Computed effects of mutations in a minibinder against Mediator subunit 21

The target is Mediator of RNA polymerase II transcription subunit 21 from Zymoseptoria tritici.

Target sequence: MDITDAPRTPPEADEREQYSQCVALIGERMFDDAVLLLRNLVAELEGRDRNAIPSKEFMLQEIGALRLLVHGLEGLGRDEEARRKEEEVEMKQLQLELMG

Starting minibinder sequence, which is the first running best: DRKLLKKLLKIAYNKIKENPGLSDDEIIDELLAILESYLPDDLTKKEIDDFRKLVRQAFKMAKKVYRFKRQ

Modelled complex:
Amino acid sequence: MDITDAPRTPPEADEREQYSQCVALIGERMFDDAVLLLRNLVAELEGRDRNAIPSKEFMLQEIGALRLLVHGLEGLGRDEEARRKEEEVEMKQLQLELMG
Amino acid sequence: DRKLLKKLLKIAYNKIKENPGLSDDEIIDELLAILESYLPDDLTKKEIDDFRKLVRQAFKMAKKVYRFKRQ
């Protein structure tokens, strides 16, 4: 019998669930909650990407989370911060293009 | 400018690919020396520093692409 205290959710599965939760929060216009979770999600994705073999899938996940963070920041009227995050998205898109 | 960054990425990527025996710092120094020679003479110190930061950023991005393609 495998004795694990609880099912271990793979980091990618946890992050996918967190993303879905943030989508729901934005749909409910709970932008403060969404931005808080999205900052954590982006930090976790970027940290994992930094330590992993380069992957287009990681970059797509980062781009998706960053775009959702931009929507949340715009919802709060934090337009300058949203603009800076949009610049991050554009840079990752260029990198992804070069990866082919 | 997106077009400028894209050109810098391609230039940096090709330098990395063509110089497997050079360290990252050696390649970056060569990129900076070459690319700065094309800059207008009337740029401020801040503008030159910003350009150098952009070149270093382009190198880091290109290095990741290079590693991806070799795995």
């Amino acid at each position: 019998m495998d004795i694990t205290d609880a099912p271990r959710t793979p980091p990618e599965a946890d992050e996918r669930e967190q993303y879905s939760q943030c989508v729901a929060l934005i749909g409910e216009r709970m932008f403060d909650d969404a931005v808080l979770l999205l900052r954590n999600l982006v930090a976790e994705l970027e940290g994992r990407d930094r330590n992993a073999i380069p992957s287009k899938e990681f970059m797509l996940q980062e781009i998706g989370a960053l775009r959702l963070l931009v929507h949340g920041l715009e919802g709060l009227g934090r337009d300058e911060e949203a603009r800076r995050k949009e610049e991050e998205v554009e840079m990752k898109q260029l990198q992804l293009e070069l990866m082919g | 400018d997106r077009k400028l960054l894209k050109k810098l990425l391609k230039i940096a990527y090709n330098k990395i690919k063509e110089n497997p025996g050079l360290s990252d710092d050696e390649i970056i120094d060569e990129l900076l020396a070459i690319l700065e020679s094309y800059l207008p003479d009337d740029l401020t110190k801040k503008e030159i520093d910003d350009f150098r930061k952009l070149v270093r950023q382009a190198f880091k991005m290109a290095k990741k692409v290079y590693r991806f393609k070799r795995q």

All structures and binding effects below were predicted in silico, none was measured, and whether any of these designs really binds is unknown.

1. The first variant carries Q57L + M61L, two mutations in binder helix 3. It is predicted to bind worse, so the starting design remains the running best. In that design, Q57 lies against target M91, while M61 touches target M91 and Q95 and bonds to Q95 through its own backbone. The variant has no reliable predicted placement, so its new contacts cannot be read. Leucine is nonpolar and could in principle suit M91, and the old contacts do not explain the loss.

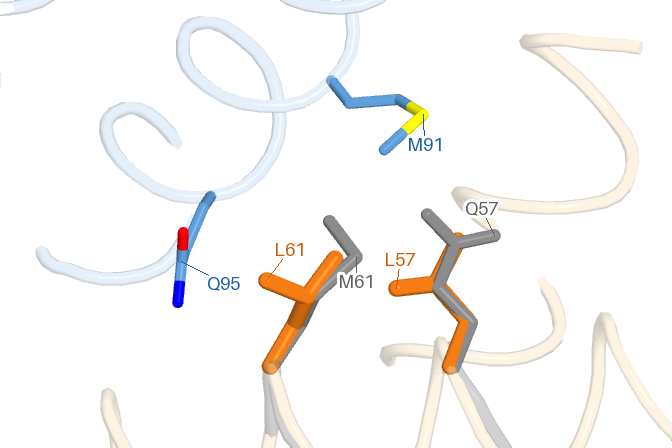
Close-up of Q57L and M61L, laid onto the earlier design's pose, with the old side chains in gray, the new ones in orange and target residues M91 and Q95 in blue. Throughout, dashed lines are the polar contacts of just the one model drawn; only those that persist from model to model count as bonds in the text.

2. K64R + F68L changes two more positions in helix 3. Computed binding goes down, and the running best is kept. K64 forms a salt bridge with target D49 and touches P54 and M99; F68 rests against target P54, K56 and M99. How the new side chains sit is not predicted with confidence. Arginine keeps the positive charge and leucine stays nonpolar, though without the ring, so the contacts do not single out a cause.

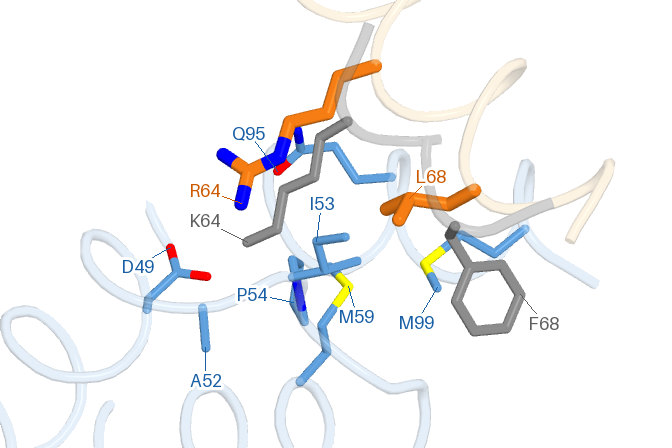
Close-up of K64R and F68L, with target residues D49, A52, I53, P54, M59, Q95 and M99.

3. R2F + F68Q + K69I + Q71V alters one residue near the start of helix 1 and three near the binder's C-terminus. The combination is computed to be unfavorable and is not carried forward. R2 pairs with target E97 and touches L94. F68 covers P54, K56 and M99, the K69 side chain bonds to the backbone of L98, and the Q71 side chain bonds to the backbone of P54. The model of the variant is too uncertain to show replacements. A likely factor is that phenylalanine, isoleucine and valine cannot make the polar contacts of the residues they replace, but the four effects are not separated.

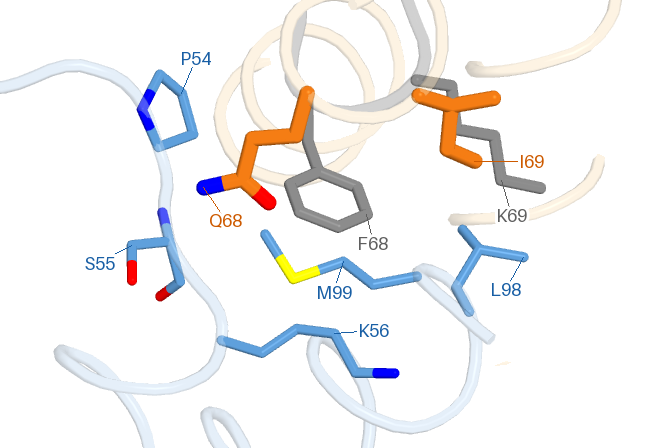
Close-up of F68Q and K69I, laid onto the earlier design's pose, with target residues P54, S55, K56, L98 and M99.

4. K64L + R67K + F68L + Q71M again concentrates on the C-terminal part of the binder. It ranks worse than the running best, which stays unchanged. The mutations replace K64, with its salt bridge to target D49; R67, which touches P54; F68, which touches P54, K56 and M99; and Q71, which touches I53 and bonds to the backbone of P54. No dependable arrangement is predicted afterwards. Leucine at 64 lacks the charge needed to pair with D49, yet with four simultaneous changes this cannot be named as the cause.

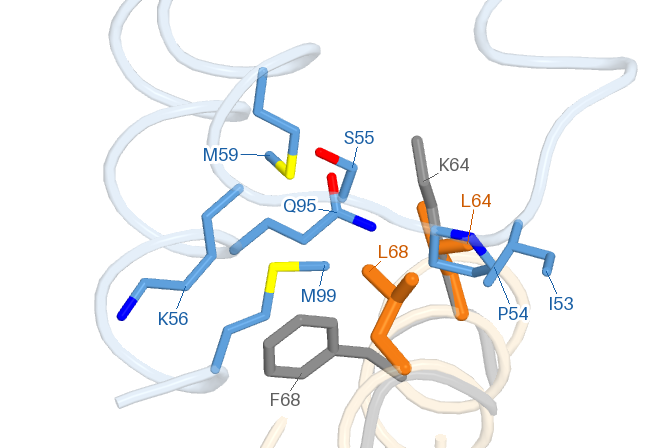
Close-up of K64L and F68L, laid onto the earlier design's pose, with target residues I53, P54, S55, K56, M59, Q95 and M99.

5. M61S + R67M + F68V gives three helix 3 positions smaller or uncharged side chains. The variant is predicted to be harmless, ranking about level with the running best, and it is not adopted. S61 keeps a hydrogen bond to target Q95 but no longer reaches M91. M67 touches I53 instead of P54, and V68 keeps only M99 of the three residues F68 touched. The binder also shifts: Q71 loses its bond to the backbone of P54, while R2 gains a salt bridge with E90, L5 touches E90 and L9 touches M91. The gains in helix 1 may offset the losses in helix 3.

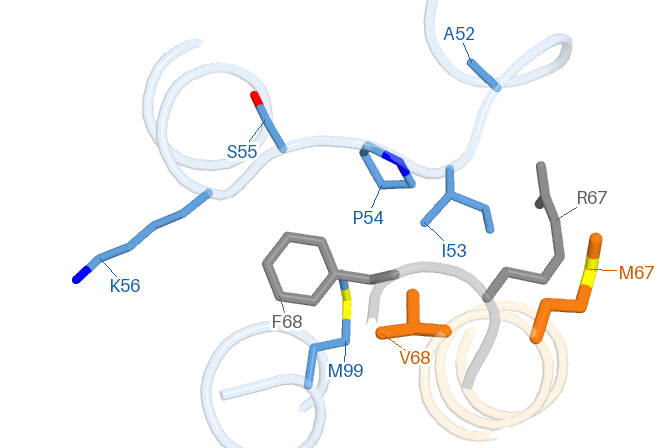
Close-up of R67M and F68V, with target residues A52, I53, P54, S55, K56 and M99.

6. L5F + K64R pairs a mutation in helix 1 with one in helix 3. Together they are predicted to be harmful, and the running best does not change. L5 lies against target L94, and K64 pairs with D49 while touching P54 and M99. The variant's fit on the target is unclear. Because arginine retains the charge of K64, the extra bulk of phenylalanine at position 5 is a possible problem, though the pair is not resolved into separate effects.

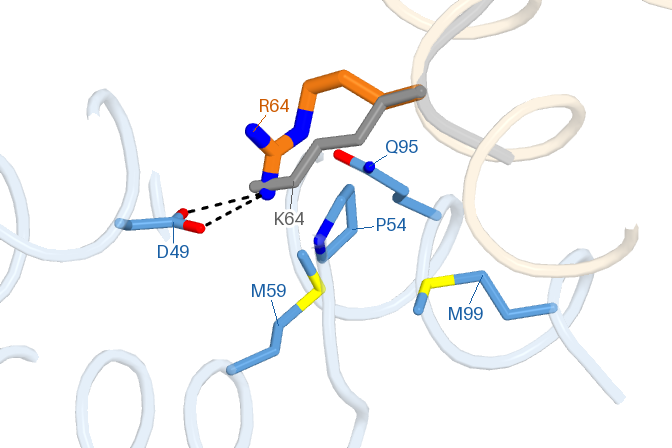
Close-up of K64R, with target residues D49, P54, M59, Q95 and M99.

7. S23P + T44S + V65L includes two loop positions and one in helix 3. This variant is predicted to bind worse and is set aside. Neither S23 nor T44 has a steady contact with the target, whereas V65 sits against L98 and M99. The new side chains cannot be placed with confidence. Leucine is nonpolar like valine, so polarity offers no explanation; proline at 23 might instead affect the binder's own fold, since it restricts the backbone.

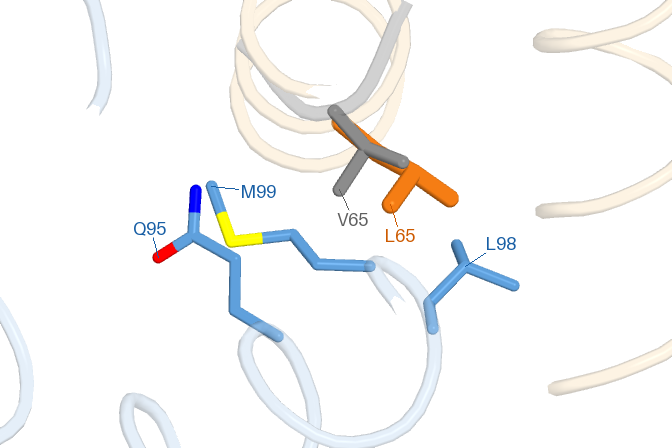
Close-up of V65L, laid onto the earlier design's pose, with target residues Q95, L98 and M99.

8. L5F + M61K + K64R + Q71E combines one mutation in helix 1 with three toward the C-terminus. Computed binding goes down, leaving the running best in place. The original L5 touches target L94, M61 touches M91 and Q95, K64 pairs with D49, and Q71 touches I53 and bonds to the backbone of P54. None of the four replacements has a trustworthy modelled position. Charged lysine is probably a poorer neighbor for nonpolar M91 than methionine, but the other three mutations may matter as much.

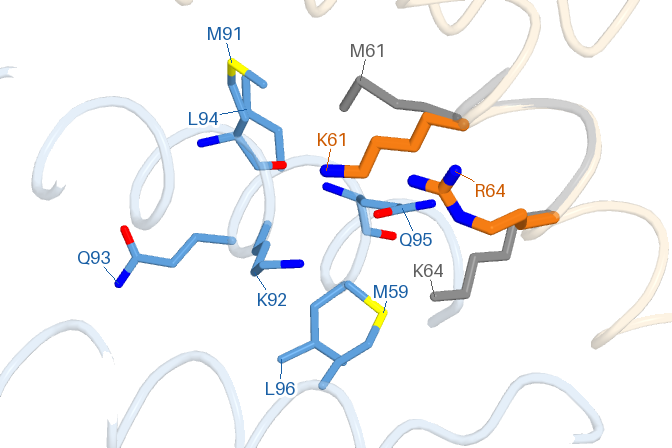
Close-up of M61K and K64R, laid onto the earlier design's pose, with target residues M59, M91, K92, Q93, L94, Q95 and L96.

9. I16V + N19H + M61H + R67A spans the end of helix 1, the loop after it and helix 3. The variant is predicted to bind better and becomes the running best. Positions 16 and 19 have no steady target contact before or after. H61 touches target M91, K92 and Q95 and hydrogen-bonds to Q95, where M61 touched only M91 and Q95 and bonded through its backbone. A67 still touches P54. Elsewhere, R2 gains a salt bridge with E90, and the K64 side chain bonds to the backbone of D49. Histidine's polar ring plausibly suits this mixed surface, but the gain belongs to the set.

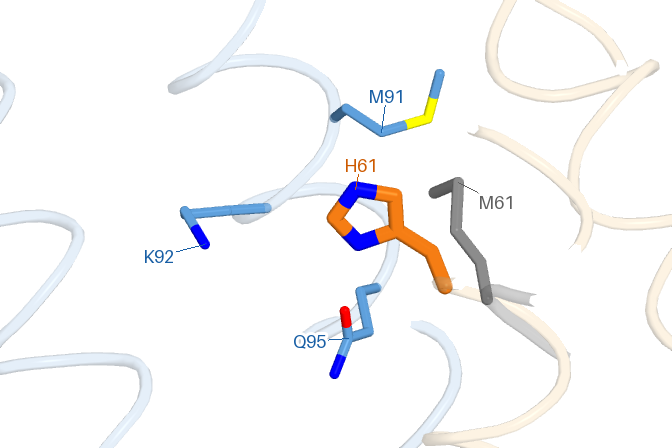
Close-up of M61H, with target residues M91, K92 and Q95.

10. D50R + F68Y, both in helix 3, is tried on the updated design. The pair is computed to be favorable and is carried forward as the new running best. D50 had no steady target contact; R50 forms a salt bridge with target E87 and touches R84. Y68 keeps the contacts of F68 with P54, K56 and M99. A67 loses its contact with P54, and Q71 its bond to the P54 backbone, so the gain comes despite two losses. The reversed charge at position 50, now opposite an acidic residue, is a plausible contributor.

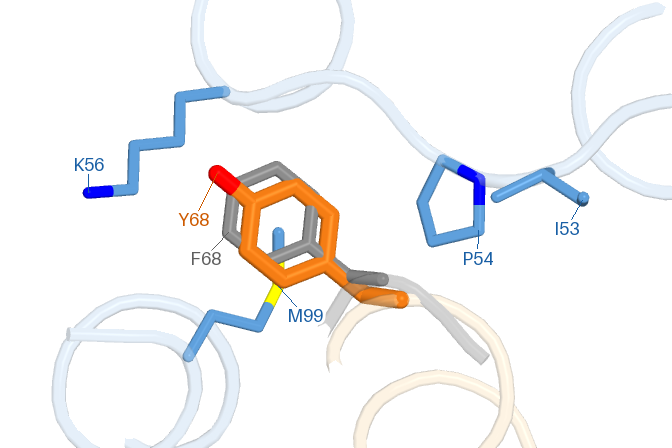
Close-up of F68Y, with target residues I53, P54, K56 and M99.

11. Q57L + K64G + V65I modifies three positions along helix 3. It ranks better and replaces the running best. Q57 had no steady contact in the preceding design, but L57 touches target E88 and M91. G64 gives up the salt bridge and hydrogen bond to D49, keeping only marginal contact with P54 and Q95. I65 retains the contacts of V65 with Q95, L98 and M99, and L9 in helix 1 gains M91. Added nonpolar contact around M91 may outweigh the lost lysine interactions, although the three mutations are not tested apart.

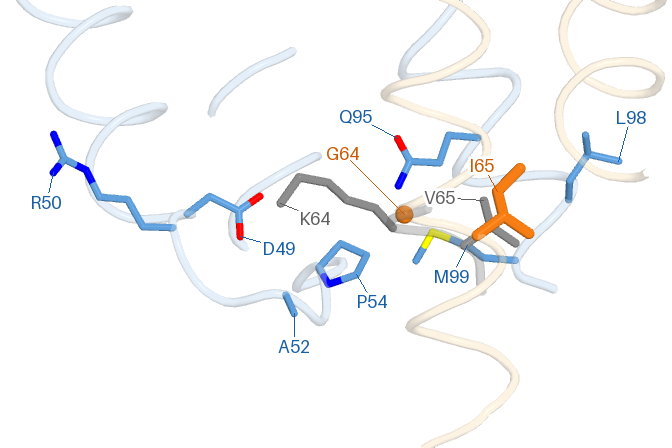
Close-up of K64G and V65I, with target residues D49, R50, A52, P54, Q95, L98 and M99.

12. L8M + K15H + H61S + R70N touches both helix 1 and helix 3. Its computed binding is essentially unchanged, and the running best is retained. Positions 8, 15 and 70 make no steady target contact in either design. S61 keeps the hydrogen bond to target Q95 but loses the contacts H61 made with M91 and K92. The bond to Q95 may therefore count for more here than the histidine ring, unless one of the other mutations compensates.

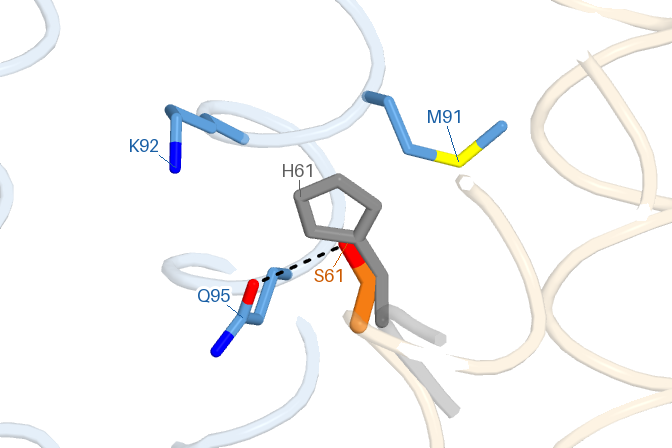
Close-up of H61S, with target residues M91, K92 and Q95.

13. N14A + K45Q affects one residue in helix 1 and one in helix 3. The variant is predicted to be neutral and is not carried forward. Neither position has a steady contact with the target, before or after. Removing the amide of N14 and the charge of K45 thus leaves the modelled interface as it was, in keeping with the flat result.

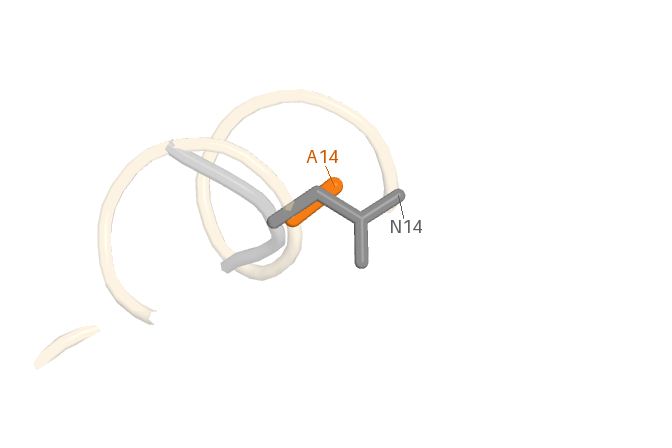
Close-up of N14A, where no target residue is close enough to be drawn.

14. L9F + G64S + A67L + K69D puts one mutation in helix 1 and three in helix 3. This combination is predicted to bind far worse, and the running best stands. L9 touches target M91, L94 and L98; G64 is only marginally in contact; A67 touches I53; and the K69 side chain bonds to the backbone of L98 and touches M99. The altered interface is not confidently modelled. Aspartate is shorter than lysine and opposite in charge, so it is unlikely to reproduce K69's contacts, but the large loss is shared by four mutations.

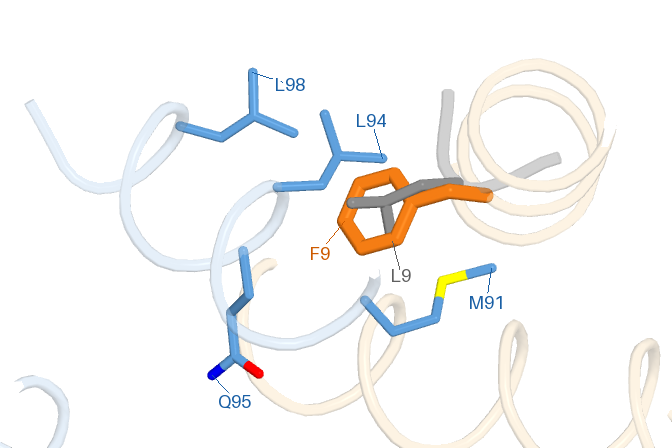
Close-up of L9F, with target residues M91, L94, Q95 and L98.

15. R2H + Y68Q changes a contact residue near each end of the binder. It is computed to be strongly unfavorable and is rejected. R2 forms salt bridges with target E90 and E97 and touches L94, while Y68 touches P54, K56 and M99. The prediction settles on no clear pose for the variant. Histidine carries a weaker positive charge than arginine, and glutamine has no aromatic ring, so either substitution could plausibly contribute.

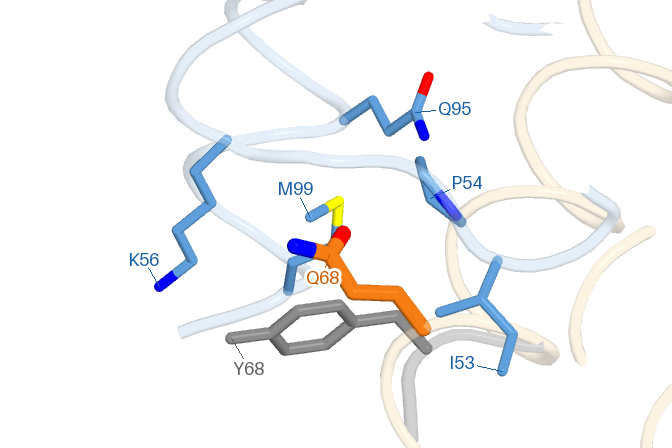
Close-up of Y68Q, laid onto the earlier design's pose, with target residues I53, P54, K56, Q95 and M99.

16. L9W + A67V enlarges one side chain in helix 1 and one in helix 3. Computed binding goes down sharply, and the running best is unaffected. L9 contacts target M91, L94 and L98, and A67 contacts I53. Where the larger side chains would go is uncertain. Both remain nonpolar, so size is the more likely difficulty, though the two positions cannot be told apart.

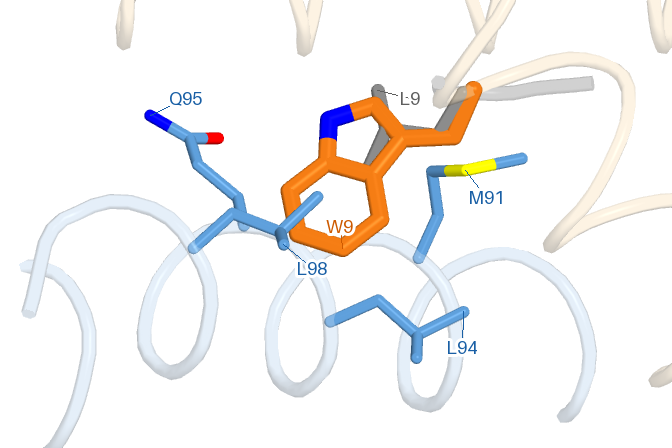
Close-up of L9W, laid onto the earlier design's pose, with target residues M91, L94, Q95 and L98.

17. K6E + L9A + Y68H alters two neighboring contact positions in helix 1 and one in helix 3. The variant ranks far worse and is dropped. K6 touches target L94, L9 touches M91, L94 and L98, and Y68 touches P54, K56 and M99. No firm contacts are predicted for the replacements. Glutamate adds negative charge near the target's acidic E97, and alanine offers less nonpolar surface than leucine; both plausibly hurt, in unknown proportion.

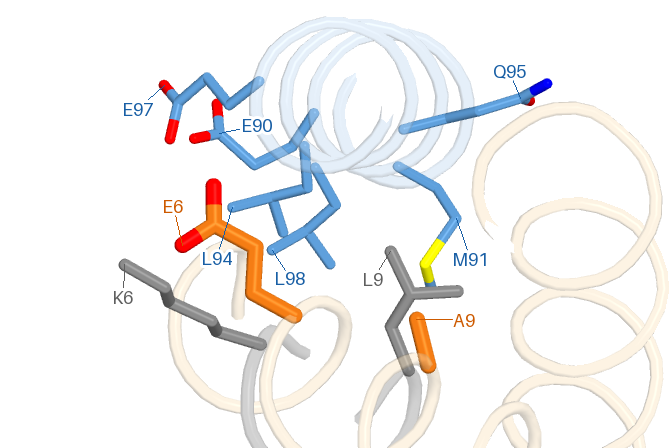
Close-up of K6E and L9A, laid onto the earlier design's pose, with target residues E90, M91, L94, Q95, E97 and L98.

18. Y68Q + K69A + Q71F rewrites three contact positions at the C-terminal end. Together they are predicted to be severely harmful, and the running best remains. Y68 touches target P54, K56 and M99; the K69 side chain bonds to the backbone of L98 and touches M99; Q71 touches I53. The variant's own contacts are not reliably modelled. Alanine cannot make the side-chain hydrogen bond of K69, and glutamine lacks the ring of Y68, which may together account for much of the loss.

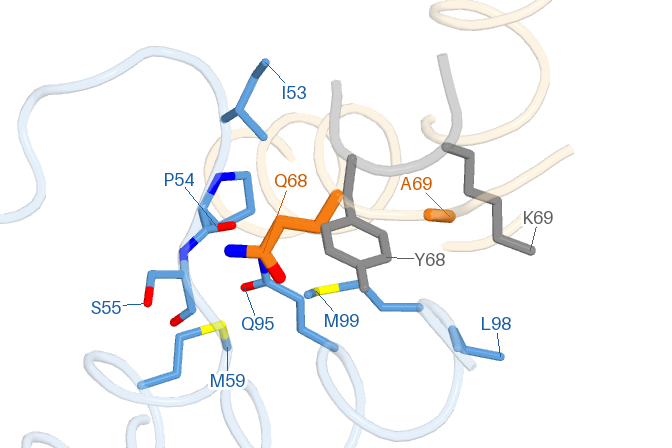
Close-up of Y68Q and K69A, laid onto the earlier design's pose, with target residues I53, P54, S55, M59, Q95, L98 and M99.

19. K6I + A58I + A67W replaces three contact residues with larger or more nonpolar ones. The variant is predicted to bind far worse and is not kept. Here the modelled contacts are readable: I6 still touches target L94, I58 still touches M91, and W67 has only slight contact with I53, which A67 touched steadily. These small differences do not explain so large a drop. Tryptophan's bulk at position 67 is one possible cause.

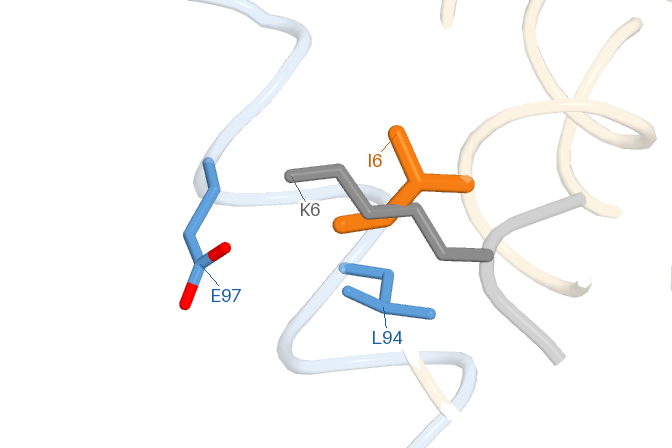
Close-up of K6I, with target residues L94 and E97.

The overall best is the design that gained Q57L + K64G + V65I, built on the two earlier improvements. It is predicted to bind far better than the starting design.

Final minibinder sequence: DRKLLKKLLKIAYNKVKEHPGLSDDEIIDELLAILESYLPDDLTKKEIDRFRKLVRLAFKHAKGIYAYKRQ

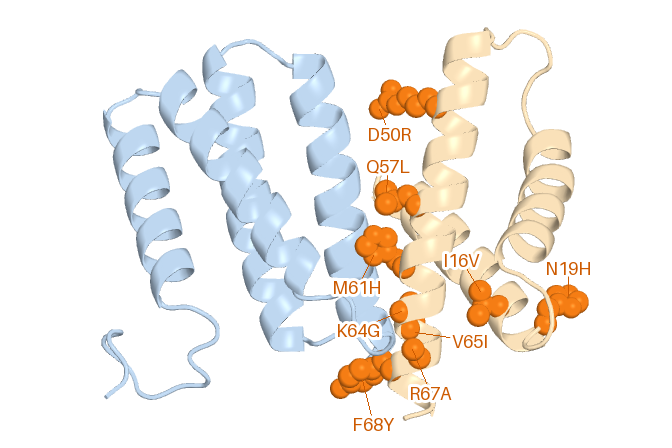
The whole final complex, with the target in pale blue, the binder in pale orange and the side chains that differ from the start as orange spheres.

What this target wants from a binder, as far as the predictions go, is a nonpolar core edged with positive charge. In helix 1, the predictions favor leucine at position 9 against target M91, L94 and L98; variants with phenylalanine, tryptophan or alanine there all rank far worse, always alongside other mutations. They also favor arginine at 2, facing E90 and E97, and lysine at 6. Leucine at 5 is best left alone, since both variants with phenylalanine there rank worse.

In helix 3, arginine at 50 suits E87, and leucine at 57 suits M91 in the final design, although Q57L accompanied a loss when paired with M61L. Position 61 accepts histidine or serine, both able to bond to Q95. Isoleucine at 65 serves L98 and M99. Glycine at 64 is part of the best design, so the lysine salt bridge to D49 is not indispensable.

Near the C-terminus, an aromatic residue at 68, tyrosine in the final design, covers P54, K56 and M99. Glutamine there is best avoided, and histidine also appears in a far worse variant. Lysine at 69 is worth keeping, as every variant that replaces it ranks worse. Alanine at 67 is favored over leucine, valine or tryptophan. Most of these mutations were tested in combination, so the lessons about single positions remain tentative.